# Binding an exposed strand of hydroxymyristoyl-ACP dehydratase

A phenylalanine on an exposed β-strand marks this site on hydroxymyristoyl-ACP dehydratase from Syntrophaceae. An 86-residue minibinder lays its fourth strand alongside that strand, while the preceding binder loop reaches over neighboring loops and a helix of the target.

Target sequence: MTSTSPGNKDFFAGTIFFDPADGIYADHFPGNPVVPGSLIVHAFLEAAARFGLDFPCRQLENFGFREFLAPGEYPFSLEVLADRIVCRLYEGSKTMVSGTIKK

Starting binder: MKRLEINFYWKVNLEDPEERELAEEFISSLKNYRSSNYIVKEFTPKYEDGIVHIRLIVDTKDTLTFPLFFPPGVILTVRLLEELDN

Predicted starting complex, target first:
Amino acid sequence: MTSTSPGNKDFFAGTIFFDPADGIYADHFPGNPVVPGSLIVHAFLEAAARFGLDFPCRQLENFGFREFLAPGEYPFSLEVLADRIVCRLYEGSKTMVSGTIKK
Amino acid sequence: MKRLEINFYWKVNLEDPEERELAEEFISSLKNYRSSNYIVKEFTPKYEDGIVHIRLIVDTKDTLTFPLFFPPGVILTVRLLEELDN
Repeated sequence: MTSTSPGNKDFFAGTIFFDPADGIYADHFPGNPVVPGSLIVHAFLEAAARFGLDFPCRQLENFGFREFLAPGEYPFSLEVLADRIVCRLYEGSKTMVSGTIKK
Repeated sequence: MKRLEINFYWKVNLEDPEERELAEEFISSLKNYRSSNYIVKEFTPKYEDGIVHIRLIVDTKDTLTFPLFFPPGVILTVRLLEELDN
């Protein structure tokens, strides 16, 4: 995981890798593997913990999943506010998943 | 164990067979999912004004033990209602 904070301690970025070789995809559309939405949310929680943003997660708010996501590597960002973390996952310039982790 | 309120919302055109089938498959997956660490207390599906809304109350050890695949366009909200003993 790489972190590219552009001089702002409250903004974290990196990449999340959904390994295409993971066994979870074996039965999930032969020839067309899809990343589960729950795995994406778990990846955000794990990323937050790795940046030392140890929020006791009491609420996941308005996580939107625009399209099915193929396995692979995706840029993400975490924007830390007083009582929440705004999560975004990207494919190019498009936001594929967005949502908020709240205390 | 935690008691969670889980809400899924998304727009579904029931006159479109592909959208209808995907929604029905997701609802069935949520309804039929069973685990020793995931106990459904309430399951309330609703369709109103072109929006499918599924509300669940679950007791679980994990935050996200749902079916693995979400329909495109779905919005998920999860709220912790209660920390349960044991």

All structures and binding effects here are computed predictions, with no experimental measurements behind them. Each round starts from the working design, the best binder so far. Target residues are always marked as such, and all others belong to the binder.

## The paired strand and the loop before it

Round 1 makes the change Leu76→Ile. The leucine rests against target Phe65 and forms backbone hydrogen bonds with target Asn62 and Phe63. Compared with the working design, the change is predicted to reduce affinity. The backbone bonds survive, but the contact with target Phe65 goes, as does a hydrogen bond from Thr77 to target Asn62. Isoleucine branches nearer the backbone and may fit the ring less well.

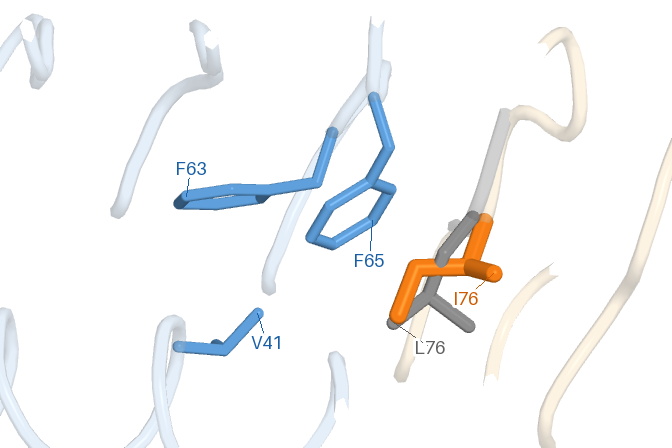
Leu76→Ile near target Val41, Phe63 and Phe65, with the old side chain gray, the new one orange and target residues blue. Each close-up shows one of several predicted models, with close polar atoms joined by dashes; some don't hold up in repeat predictions, and the text doesn't count them.

Round 2 combines Leu64→Ile and Val74→Ala. Leu64, in the loop, touches target Val41 and Leu60, while Val74 meets target Phe65 through both backbone pairing and packing. With these installed, the binder is expected to be far inferior. No reliable complex emerges, so contacts cannot tell the two changes apart.

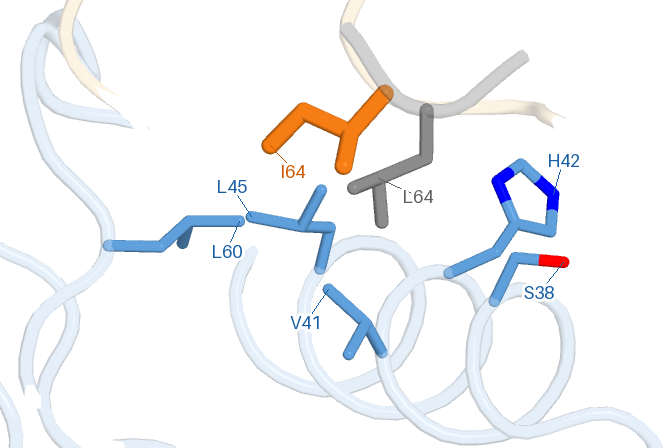
Leu64→Ile near target Val41, His42 and Leu60.

Round 3 tries Leu68→Phe, at a loop residue whose backbone bonds to that of target Gly37. Our model estimates that binding hardly changes, and leucine stays. The bond persists, probably because either residue offers the same backbone groups.

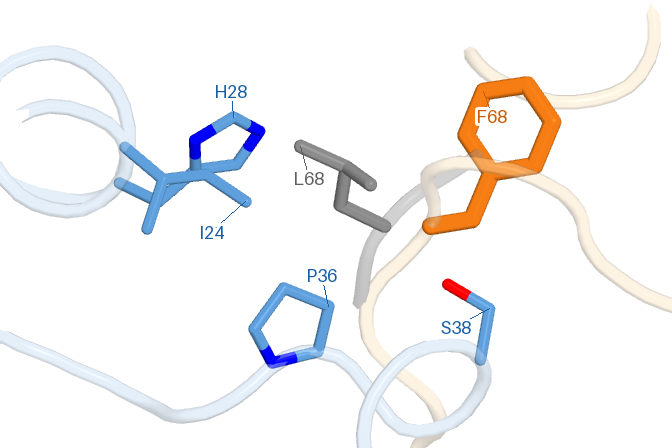
Leu68→Phe near target Ile24, His28, Pro36 and Ser38.

Round 4 pairs Leu64→Val, beside target Val41 and Leu60, with Val74→Ala, beside target Phe65. With both introduced, predicted affinity falls sharply. The binder's placement is uncertain, but shrinking two hydrophobic side chains may remove too much packing.

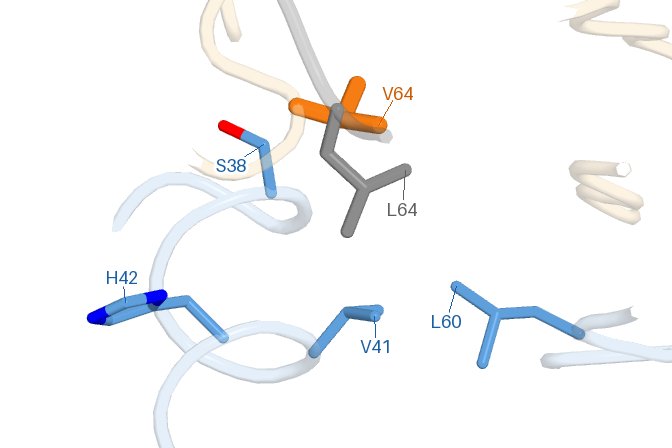
Leu64→Val near target Ser38, Val41, His42 and Leu60.

Round 5 brings Phe69→Leu and Leu76→Pro. Phe69 lies against target His28, Val34 and Pro36, and Leu76 pairs with the target strand. Together the changes are predicted to reduce affinity greatly, and they leave no dependable binding geometry. Proline lacks the amide hydrogen used in strand pairing, a plausible cause, though neither change is tested alone.

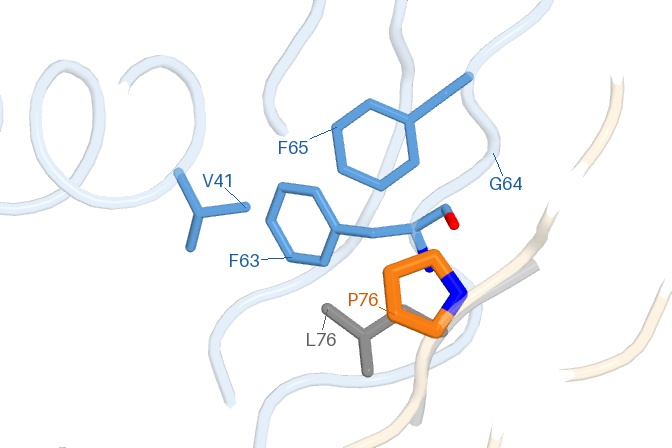
Leu76→Pro, overlaid on the earlier design's pose, near target Phe63, Gly64 and Phe65.

Round 6 takes Leu64→Ile alone, at the contact with target Val41 and Leu60. The result is expected to be an equivalent binder and is not adopted. Isoleucine keeps both contacts, and Phe66 now touches target Ser38. This points to Val74→Ala, alone or in combination, as the trouble in round 2.

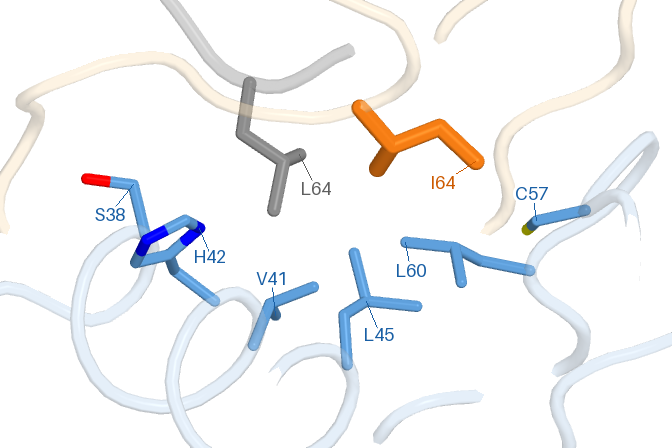
Leu64→Ile near target Val41, Leu45 and Leu60.

Round 7 alters the strand with Gly73→Tyr and Thr77→Ile. Gly73 makes backbone bonds with target Phe65 and Arg66, and Thr77 hydrogen-bonds to target Asn62. Our model estimates much diminished binding and cannot place the binder with confidence. Tyrosine may crowd a spot suited to glycine, and isoleucine has no hydroxyl to offer, so either could contribute.

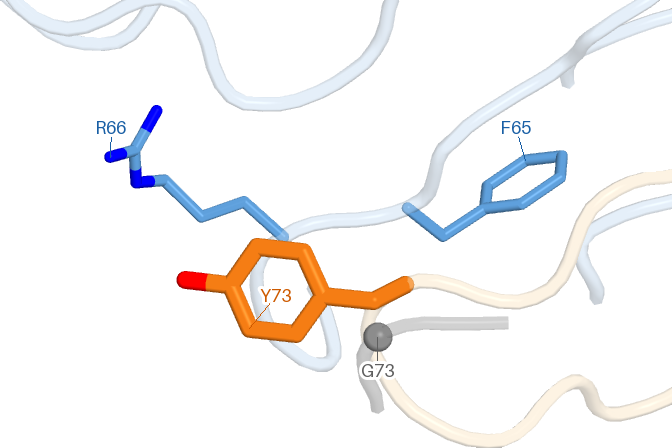
Gly73→Tyr near target Phe65 and Arg66.

Round 8 makes Thr77→Asn, replacing the threonine that bonds to target Asn62, including its backbone. With asparagine introduced, predicted affinity rises, and this becomes the working design. Asn77 retains those bonds, Pro67 gains contact with target Ile24, and Leu64 leaves target Leu60. The amide may suit its polar partner better, although the contacts give no clear explanation.

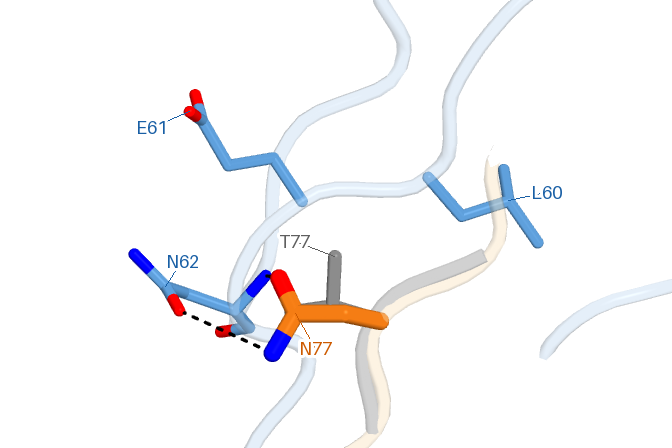
Thr77→Asn near target Leu60, Glu61 and Asn62.

Round 9 combines Phe69→Pro and Ile75→Val. Phe69 at this point covers target His28, Val34, Val35 and Pro36, while Ile75 leans on target Asn62. The pair is predicted to enhance affinity greatly, and both changes join Asn77 in the working design.

Pro69 sits among target His28, Phe29, Val34 and Phe68, and Val75 still touches target Asn62. The Leu64 backbone gains a bond to target His42, whereas Leu68 and Phe70 lose contacts with target Ser38, and Val74 stops packing against target Phe65. Proline may stiffen the loop while nestling among aromatic rings, but its share of the gain cannot be separated from valine's.

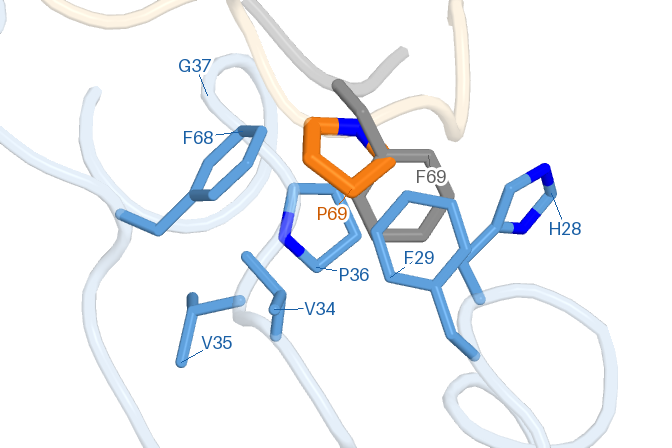
Phe69→Pro near target His28, Phe29, Val34 and Phe68.

Round 10 applies Leu64→Val and Val74→Ala to this new background. Leu64 now touches target Ser38 and bonds through its backbone to target His42, and Val74 pairs with target Phe65. With both installed, the binder is expected to be far inferior. All those contacts remain, so they do not explain the loss.

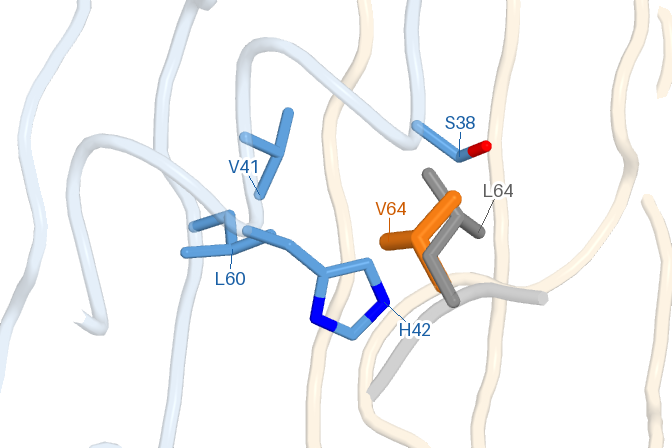
Leu64→Val near target Ser38, Val41, His42 and Leu60.

## The first helix, the loop and the start of the strand

Round 11 makes Glu25→Asp in the binder's first helix, where glutamate has no lasting contact with the target. Our model estimates essentially unchanged binding, and Glu25 stays. Aspartate does not engage the target either, which probably explains the indifference.

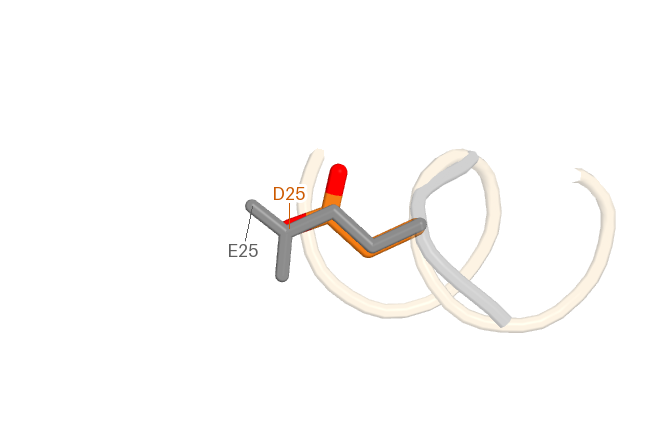
Glu25→Asp, with no target residue near enough to draw.

Round 12 joins Thr63→Val with Phe70→Leu. Thr63 rests on target Leu45 and Leu60, and Phe70 on target Gly37 and Phe65. With these introduced, computed affinity falls steeply. Val63 only grazes target Cys57, and Leu70 keeps target Phe65 but loses target Gly37. The loop gains some contacts elsewhere, but Leu64 loses its bond to target His42, and Leu22 leaves target Phe68. A flat ring may cover the glycine better than leucine can, though the loss could equally come from position 63.

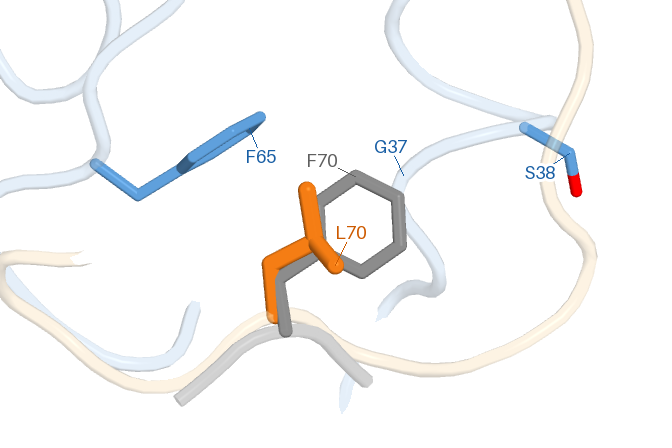
Phe70→Leu near target Gly37, Ser38 and Phe65.

Round 13 couples Thr63→Val with Leu64→Arg. The threonine touches target Leu45 and Leu60, and the leucine target Ser38 and His42. Compared with the working design, the pair is predicted to reduce affinity. Arg64 lies against target His42 and hydrogen-bonds to it, but Val63 has no stable contact. Valine loses threonine's packing in both variants, suggesting that the hydroxyl helps position the loop.

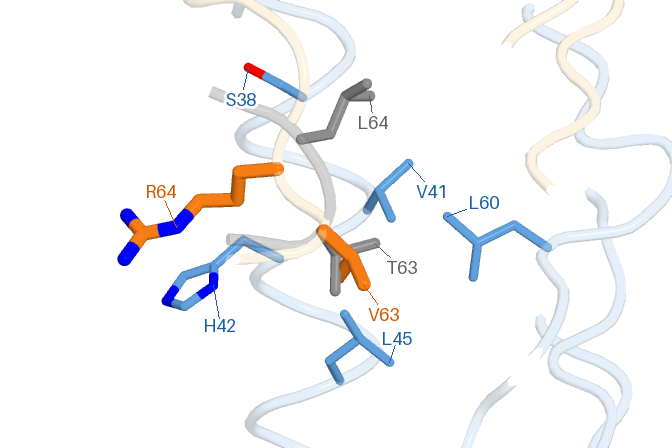
Leu64→Arg and Thr63→Val near target His42, Leu45 and Leu60.

Round 14 tries Leu68→Val and Pro71→Met. Leu68 touches target His28 and bonds to the backbone of target Gly37, while Pro71 only brushes target Phe65 and Phe68. The result is expected to be a much poorer binder. Val68 keeps the backbone bond but trades target His28 for target Ser38, and Met71 merely skims target Phe65. Pro69 loses target Val34, and Leu64 loses target Ser38 and His42. Adding a β-branched residue or removing a rigid proline could each reshape the loop.

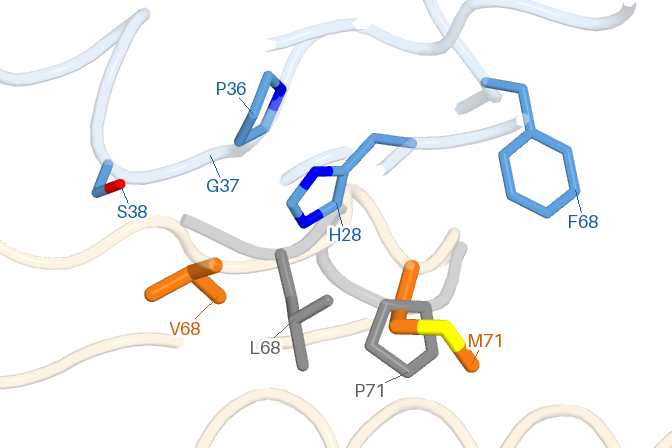
Leu68→Val and Pro71→Met near target His28, Gly37, Ser38 and Phe68.

Round 15 isolates Val74→Ala, where the backbone pairs with target Phe65. Our model estimates diminished binding. The pairing holds, but Pro72 slips away from target Glu67. Valine favors strand conformations more than alanine does and may steady this segment. The drop is smaller than in round 10, suggesting that Leu64→Val adds a cost there.

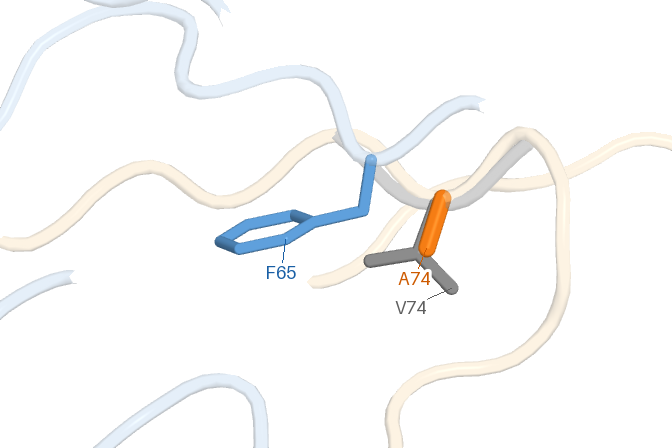
Val74→Ala beside target Phe65.

Round 16 makes Leu68→Pro and Phe70→Trp. Both old residues meet target Gly37, with Leu68 also touching target His28 and Phe70 touching target Phe65. With the pair introduced, predicted affinity falls sharply. Trp70 preserves phenylalanine's contacts, but Pro68 loses the backbone bond and scarcely reaches target His28. The links from Leu64 to target His42 and from Leu22 to target Phe68 also go. Proline's missing amide hydrogen is a likely cause, though tryptophan's bulk may contribute.

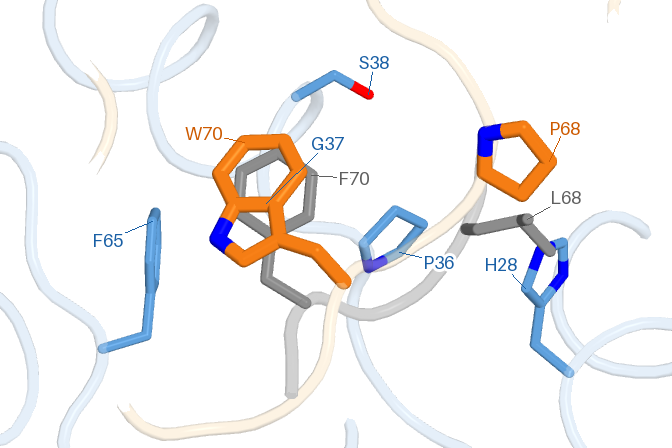
Phe70→Trp and Leu68→Pro near target His28, Gly37 and Phe65.

Round 17 makes Glu19→Asp, at a first-helix position with no persistent target contact. The change is predicted to roughly preserve affinity, and Glu19 stays. The shorter acid also stays clear of the target, so it probably has little to disturb.

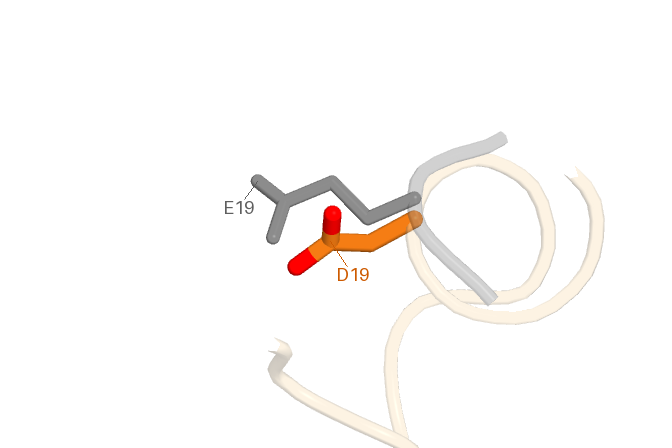
Glu19→Asp, with no target residue near enough to draw.

## The whole interface

The best design carries Phe69→Pro, Ile75→Val and Thr77→Asn. It is predicted to bind far better than the starting binder, and its interface is modelled with confidence.

Final binder: MKRLEINFYWKVNLEDPEERELAEEFISSLKNYRSSNYIVKEFTPKYEDGIVHIRLIVDTKDTLTFPLPFPPGVVLNVRLLEELDN

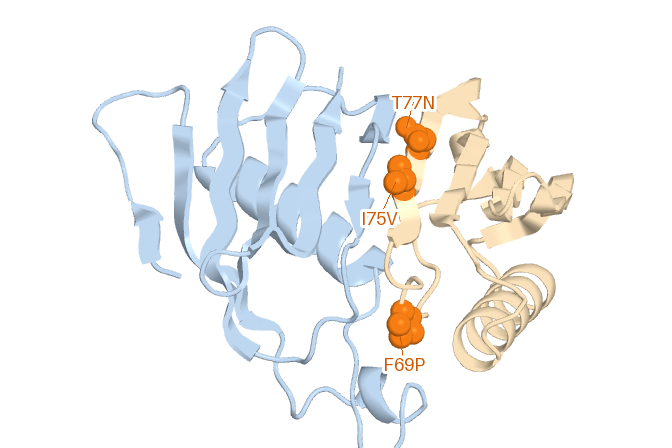
The final complex, with the target pale blue, the binder pale orange and the changed side chains as orange spheres.

The predictions favor a binder strand whose backbone, at Gly73, Val74, Leu76, Val78 and Leu80, pairs with the stretch from target Arg58 to Arg66. Along it, they prefer leucine to isoleucine at 76 against target Phe65, valine to alanine at 74, and asparagine to threonine at 77 opposite target Asn62.

In the loop, the favored arrangement has Thr63 against target Leu45 and Leu60, a compact Pro69 among the target's aromatic rings, and Phe70 over target Gly37 and Phe65. Leu22 and Pro72 add nonpolar contact with target Phe68. Leucine suits positions 64 and 68, where the starting design also tolerates isoleucine and phenylalanine, respectively. Shortening the acids at 19 and 25 offers no predicted gain.

On the evidence of paired changes only, the predictions disfavor proline at 68 or 76, where the backbone bonds to the target, along with bulk at 73, a nonpolar residue at 77, valine at 63, 64 or 68, and replacement of Phe70 or Pro71.